The starting design was an antibody Fv modelled against an HMA domain-containing protein from Noviherbaspirillum. Its heavy chain (HC) lay mainly across the target's helices, and its light chain (LC) met the neighbouring loops. Every pose and binding outcome here came from structure prediction, and none was measured.

Target: MQTETLKINGMSSDACGENVKRALESLDGVASASVSVSCNKAVVQFDEQRLARPQLVAAIKQAGYGVVGVRAIDLSGSGGGSCCGGGCG

Starting design: VH: EVKLVESGGDLVKPGGSLKLSCAASGFSFLFDRMSWVRQTPDKRLEWVATIQAILSITYYPDSVKGRFTISRDNAKNTLYLQMSSLKSEDTAMYYCARDMIGPYYAMDYWGQGTTVTVSS VL: DIELTQSPSSLTVTAGEKVTMSCKSSQSLYSSSFKRDYLTWYQQKPGQPPKLLIYWASTRHSGVPDRFTGSGSGRDFTLTISSVQAEDLAVYYCQNEYRNSYTFGAGTKLELK

Co-folded model of the target and the binder:
Amino acid sequence: MQTETLKINGMSSDACGENVKRALESLDGVASASVSVSCNKAVVQFDEQRLARPQLVAAIKQAGYGVVGVRAIDLSGSGGGSCCGGGCG
Amino acid sequence: EVKLVESGGDLVKPGGSLKLSCAASGFSFLFDRMSWVRQTPDKRLEWVATIQAILSITYYPDSVKGRFTISRDNAKNTLYLQMSSLKSEDTAMYYCARDMIGPYYAMDYWGQGTTVTVSS
Amino acid sequence: DIELTQSPSSLTVTAGEKVTMSCKSSQSLYSSSFKRDYLTWYQQKPGQPPKLLIYWASTRHSGVPDRFTGSGSGRDFTLTISSVQAEDLAVYYCQNEYRNSYTFGAGTKLELK
Repeated sequence: MQTETLKINGMSSDACGENVKRALESLDGVASASVSVSCNKAVVQFDEQRLARPQLVAAIKQAGYGVVGVRAIDLSGSGGGSCCGGGCG
Repeated sequence: EVKLVESGGDLVKPGGSLKLSCAASGFSFLFDRMSWVRQTPDKRLEWVATIQAILSITYYPDSVKGRFTISRDNAKNTLYLQMSSLKSEDTAMYYCARDMIGPYYAMDYWGQGTTVTVSS
Repeated sequence: DIELTQSPSSLTVTAGEKVTMSCKSSQSLYSSSFKRDYLTWYQQKPGQPPKLLIYWASTRHSGVPDRFTGSGSGRDFTLTISSVQAEDLAVYYCQNEYRNSYTFGAGTKLELK
């Protein structure tokens, strides 16, 4: 079980965040997806034996949103602090 | 309510082709993994094909790989099964099912089925 | 590669009796990642499509009566009907998933006297 944090462009409303969450949850092996529209991010727990980060990125892009700076280092469970809002285009 | 309606079943000769359709309503088809499962005359259930949502990745058992193609049209909320090089062992009732993807791996809604008969 | 063996192939019982049927897998169905067994039970009544009863070996699907209980782990699984009712006349199938492939058991037919 692995956790990834993905920074996402283009989410401007809770409806956009829900669509991103559903797209991630539609992937085989996703245990949970937590999407913050205000923080422009998603935190995904998944089975690394069934999928990897490239499929997470591809699913977000296919749903119509961008993924910013693909880095595996943003791992802390508590993001903390205020987050900026994004757009849902 | 969730509704799945299969169509396109017919009598065909060995070596022939047939395209099945499954019209979906009552749920967000775009986000759901879909499968075809067939039931042969001896009442055995056999998984035939799966297509994932979003990335549209497909999976098949060896018995139909290369002969059957699953596809989806999200604008029409329709699932398809293109069958070619049909054999007598492909005779079955074909069900369309909504597939609860991982971590569930279960099919929570099934249509009524459409019958395919392959005989000379 | 996975085989599911259901037993018995058929059962005849009186309404109100407890019924137990078995599904045995050639390999463990346990996922360490999700801590779940990928074993599913379906009910198929005469003239109807299959309906989902139980997933994750023991979790009842929405609307399934409490008399249906799934149990077991690893390779050995059991479906129990605590007090069989007339509407439970059906064939019961187990199913697993392994590497994006699905396998069904041959079914157990439940008949009522």

Numbering is sequential along each chain, and residues without an HC or LC label belong to the target. HC Phe31, HC Ile54 and HC Leu55 covered a helical patch that included Ala23, Leu27, Ala58 and Ala59, while HC Ser28 hydrogen-bonded to Arg22. HC Tyr105 hydrogen-bonded to Asp28 and Arg50, and LC Glu97 formed a salt bridge with Arg50. LC Phe34 rested on Met1, Gly29, Ala31 and Asp47. This design was the first running best.

The first design combined HC L55I with LC F34E and was predicted to impair binding. HC Ile55 kept the leucine's contacts with Leu27 and Ala58 and added Gln55 and Ala59. LC Glu34, however, held none of the phenylalanine's contacts, and LC Ser33 lost its hydrogen bond to Asp47. A carboxylate probably suited this spot poorly, beside nonpolar surface and an aspartate.

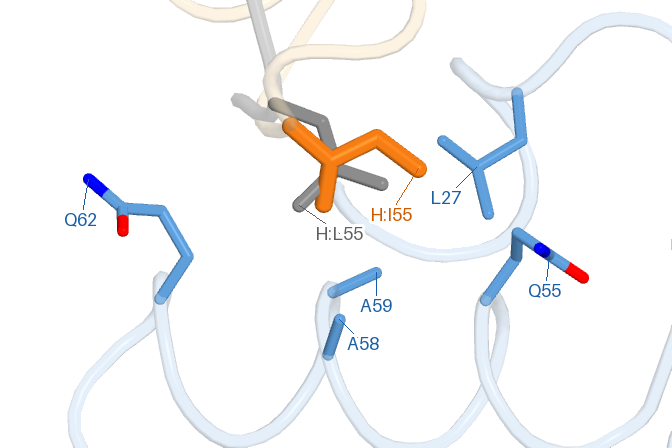
HC L55I beside Leu27, Gln55, Ala58 and Ala59, with the old side chain gray, the new one orange and target residues blue. Each close-up shows one of several predicted models, with close polar atoms joined by dashes; the discussion ignores those that don't recur across predictions.

LC F34I, LC Y38V and LC E97P together were predicted to impair binding severely, and the model could not place the antibody reliably. The mutations removed the ring over Met1, a tyrosine that grazed Arg50, and the salt bridge to that arginine. Proline may also have distorted CDR-L3.

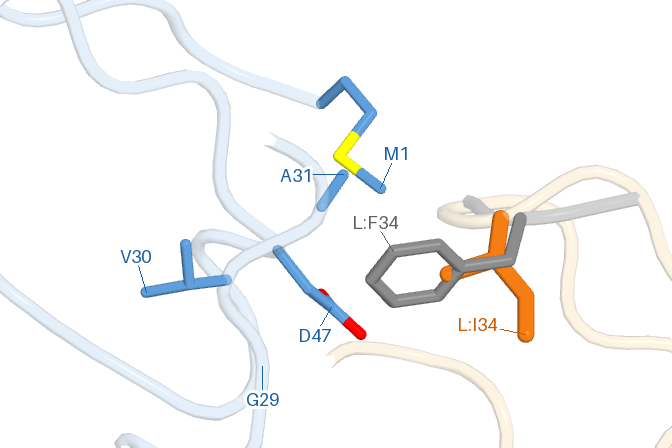
LC F34I with Met1, Gly29, Ala31 and Asp47.

Pairing HC Y105H with LC F34W was predicted to improve binding. HC His105 preserved the hydrogen bonds to Asp28 and Arg50, though it no longer packed against Asp28. LC Trp34 covered the same surface as phenylalanine and added a hydrogen bond to Asp47, plausibly through its indole NH. LC Asn100 also gained a hydrogen bond to Asp28. Both mutations entered the running best.

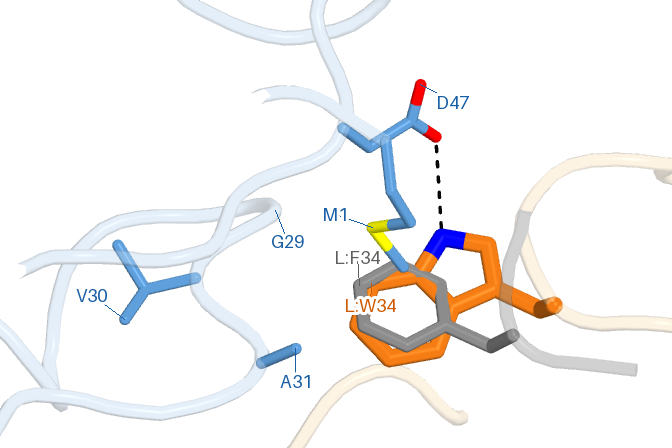
LC F34W with Met1, Gly29, Ala31 and Asp47.

Next came HC F31Y, HC L55F and LC E97V, which were predicted to impair binding greatly and left the pose uncertain. HC Phe31 had lain against Arg22 and Ala23, and HC Leu55 now spanned Leu27, Gln55, Ala58 and Ala59. Larger side chains may have crowded these helical sites, while valine could not pair with Arg50.

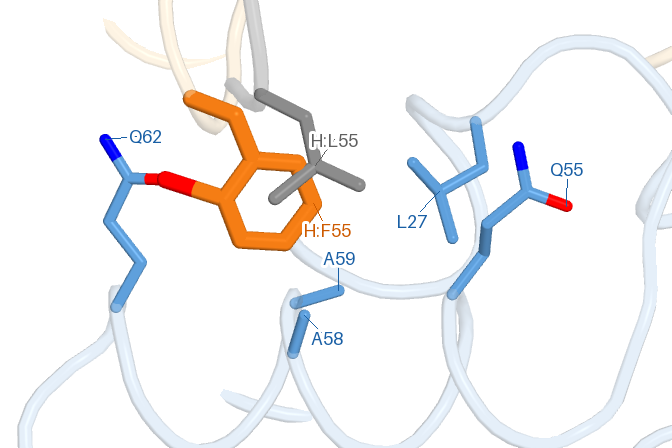
HC L55F beside Leu27, Gln55, Ala58 and Ala59.

For HC L55H, LC Y38W and LC E97P, the prediction was sharply impaired binding, with no dependable pose. Histidine brought a polar ring to a largely nonpolar patch, tryptophan added bulk near Arg50, and the salt bridge was again removed. Any of these could have been responsible.

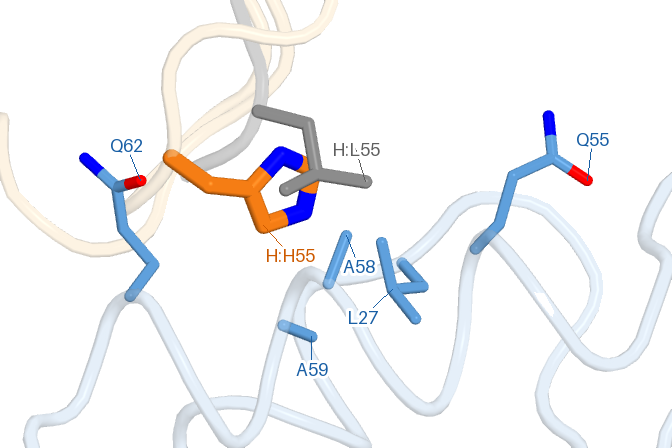
HC L55H beside Leu27, Gln55, Ala58 and Ala59.

A design carrying HC F31H, LC W34I and LC E97D was predicted to impair binding heavily and had no settled orientation. Aspartate kept the negative charge but, being shorter, may have fallen short of Arg50. Isoleucine offered neither tryptophan's flat face nor a donor for Asp47, and histidine made the ring beside Ala23 more polar.

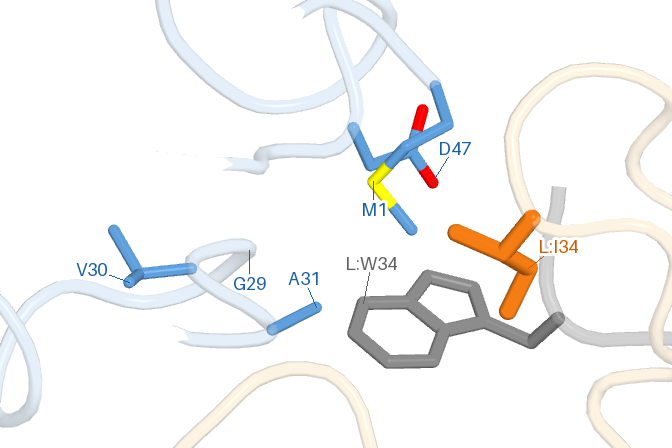
LC W34I with Met1, Gly29, Ala31 and Asp47.

HC F31A, HC R33Q and LC N100D were predicted to impair binding markedly, leaving the placement in doubt. In the running best, HC Arg33 formed a salt bridge with Asp28 and LC Asn100 hydrogen-bonded to it. Removing the positive partner and adding a negative neighbour probably made that aspartate harder to bury. Alanine also gave up the ring against Arg22.

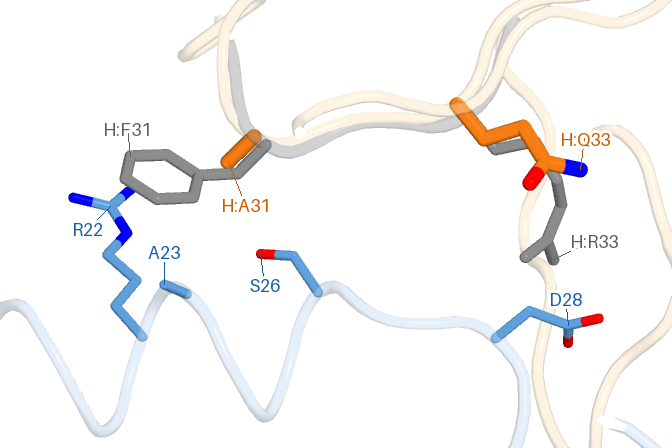
HC F31A and HC R33Q, overlaid on the earlier pose, with Arg22, Ala23, Ser26 and Asp28.

With HC F31L and HC L55W, binding was predicted to be strongly impaired, and no trustworthy pose emerged. Both sites stayed hydrophobic, which suggested that shape mattered too. Leucine lacked the flat ring that had met Arg22 and Ala23, and tryptophan may have been too large for the space by Leu27 and Ala58.

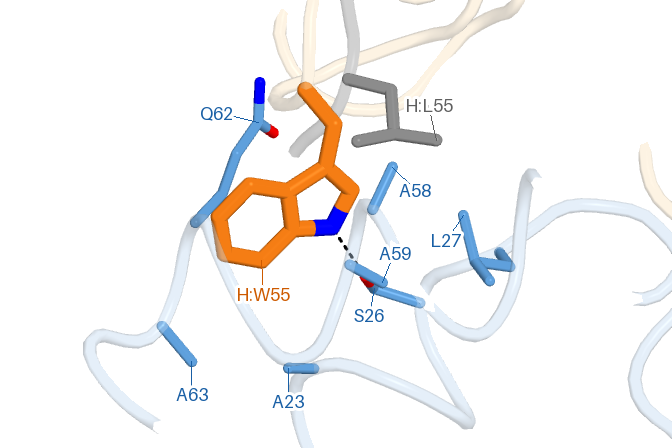
HC L55W with Leu27, Ala58, Ala59, Gln62 and Ala63.

The combination of HC F31Q, HC L55I and LC W34M was predicted to impair binding severely and could not be positioned with confidence. HC Ile55 had fitted the helical patch in the first design, so the likelier cause was the exchange of aromatic rings for flexible chains, over Arg22 and over Met1.

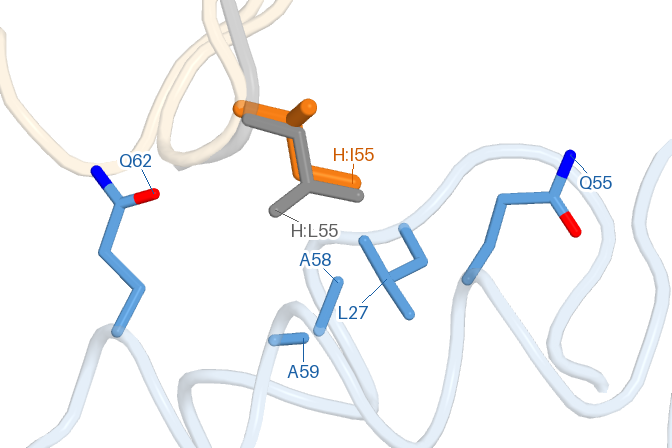
HC L55I, overlaid on the earlier pose, with Leu27, Gln55, Ala58 and Ala59.

LC S33P with LC R99L was predicted to improve binding. LC Pro33 gave up serine's hydrogen bond to Asp47 but packed against both Asp47 and Met1, and may have stiffened CDR-L1. LC Arg99 had made no lasting contact, whereas LC Leu99 lay against Gln49 and Arg50. Removing a positive charge near Arg50 may also have helped. The running best took on both mutations.

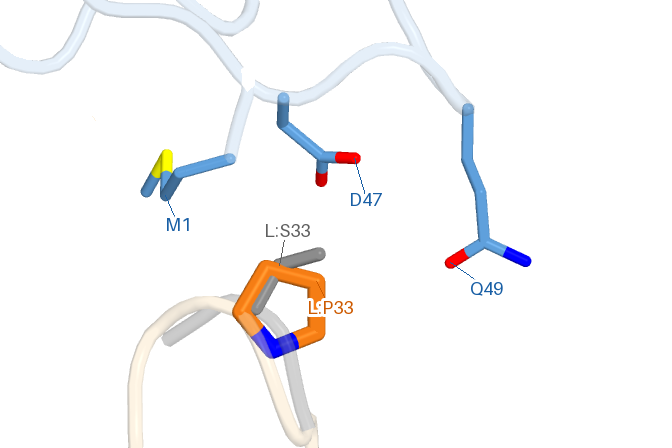
LC S33P with Met1, Asp47 and Gln49.

Introducing HC P103S and LC L99E was predicted to impair binding greatly. HC Ser103 made hydrogen bonds to Asp28 and the Gly29 backbone, where proline had no stable contact. Yet LC Glu99 lost the leucine's packing and formed no salt bridge with Arg50. The hydrogen bonds from LC Asn100 to Asp28 and from the HC Ile54 backbone to Gln62 also disappeared, so the new bonds apparently did not repay the losses.

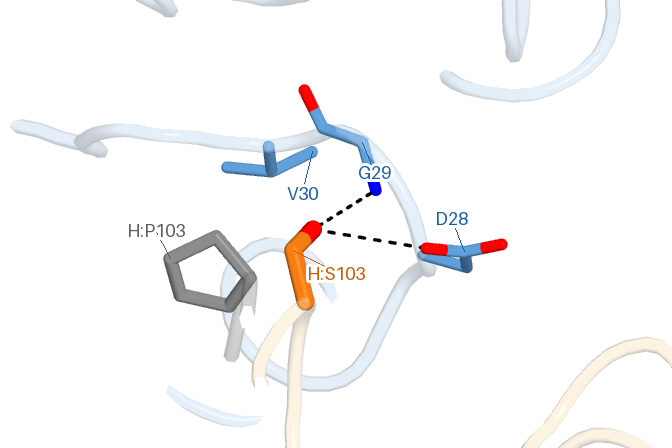
HC P103S with Asp28, Gly29 and Val30.

LC P33S, LC W34F and LC N100L were together predicted to impair binding. The two reversions restored serine's hydrogen bond to Asp47 but gave up tryptophan's, along with proline's contact with Met1. LC Leu100 touched Asp28 without being able to hydrogen-bond to it, probably a poor trade beside a carboxylate.

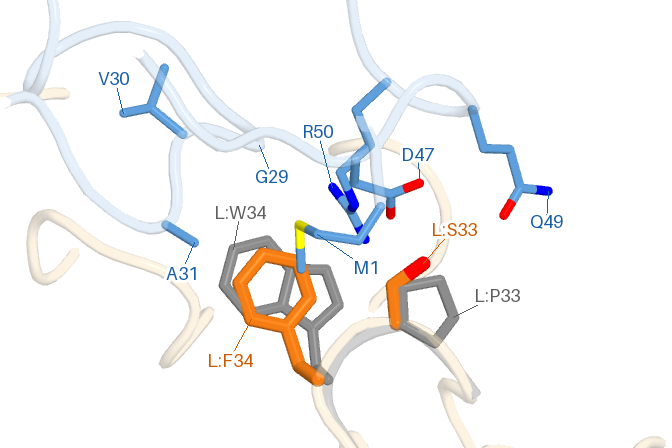
LC W34F and LC P33S with Met1, Gly29, Ala31 and Asp47.

For HC D32Y, HC I101K and LC R36K, the prediction was improved binding. The contacts did not explain this. Neither HC Tyr32 nor LC Lys36 engaged the target steadily, just like the residues they replaced. HC Ile101 had by then lost its starting contacts with Ser26, Leu27 and Asp28, and HC Lys101 sat near Arg22, a normally unfavourable meeting of like charges. The only packing gained was between HC Ile54 and Leu27. All three mutations joined the running best.

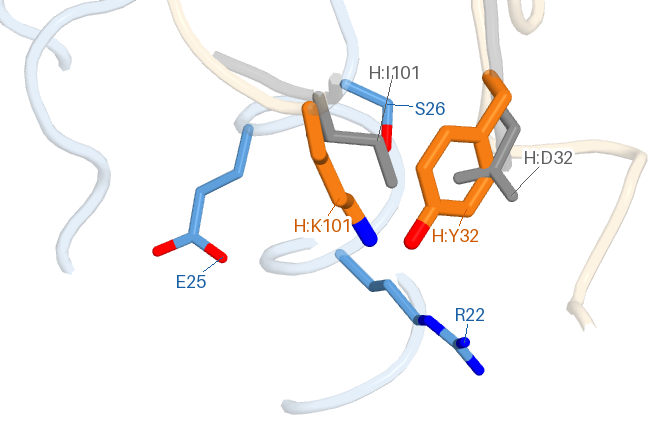
HC I101K and HC D32Y with Arg22, Glu25 and Ser26.

HC F31N plus HC I54Y was predicted to impair binding drastically, with no reliable pose. HC Phe31 had been lying on Arg22 and Ser26, a surface that asparagine was probably too small to cover. HC Ile54 had nestled among Ala23, Ser26, Leu27 and Ala59, where tyrosine may not have fitted.

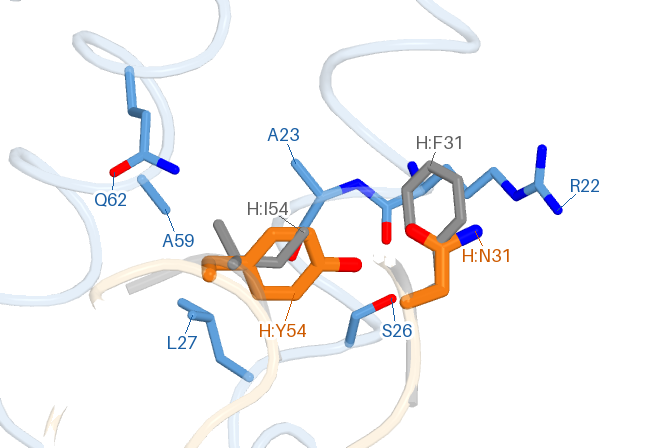
HC I54Y and HC F31N, overlaid on the earlier pose, with Arg22, Ala23, Ser26, Leu27 and Ala59.

HC I54H with LC P33T was predicted to impair binding by a wide margin. LC Thr33 kept proline's contacts with Met1 and Asp47. HC His54 hydrogen-bonded to Ser26 but lost Ala23, Leu27, Ala59 and the backbone bond to Gln62, and HC Ser28 let go of Arg22. This pointed to the histidine, although it was never tried alone.

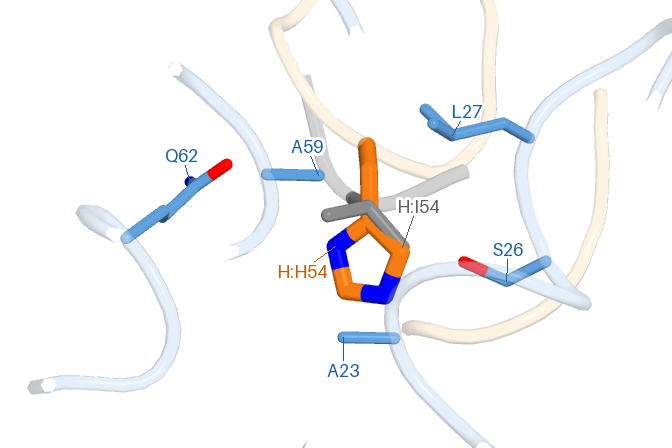
HC I54H with Ala23, Ser26, Leu27, Ala59 and Gln62.

The best design overall carried HC D32Y, I101K and Y105H with LC S33P, F34W, R36K and R99L. It had a confidently modelled interface and was predicted to bind far better than the start.

Final design: VH: EVKLVESGGDLVKPGGSLKLSCAASGFSFLFYRMSWVRQTPDKRLEWVATIQAILSITYYPDSVKGRFTISRDNAKNTLYLQMSSLKSEDTAMYYCARDMKGPYHAMDYWGQGTTVTVSS VL: DIELTQSPSSLTVTAGEKVTMSCKSSQSLYSSPWKKDYLTWYQQKPGQPPKLLIYWASTRHSGVPDRFTGSGSGRDFTLTISSVQAEDLAVYYCQNEYLNSYTFGAGTKLELK

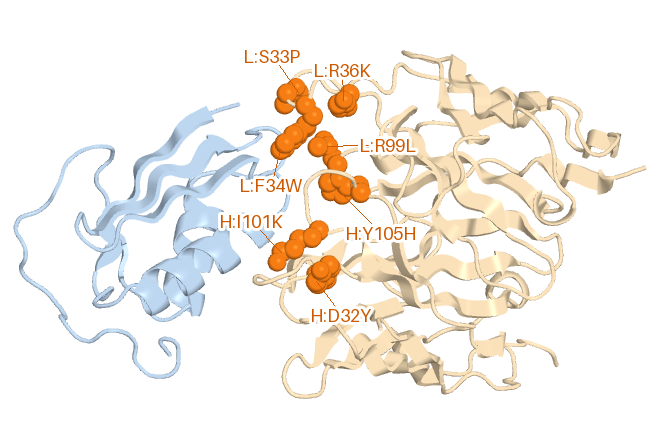
The final complex, with the target pale blue, the binder pale orange and the mutated side chains as orange spheres.

On the target's helices, the predictions favoured phenylalanine at HC 31 against Arg22 and Ser26, with aliphatic HC Ile54 and HC Leu55 around Leu27 and the nearby alanines. The charged loop residues called for polar partners: HC Arg33 and LC Asn100 for Asp28, LC Glu97 for Arg50, and HC His105 bridging both. Over Met1 and Asp47, the preference was for LC Pro33 and a broad ring with a hydrogen-bond donor, LC Trp34, while nonpolar LC Leu99 suited the surface by Gln49. Changes to avoid were replacing HC Phe31 or LC Glu97, putting rings at HC 54 or 55, and placing acids at LC 34, 99 or 100. Because mutations always came in groups, each of these preferences remained an inference.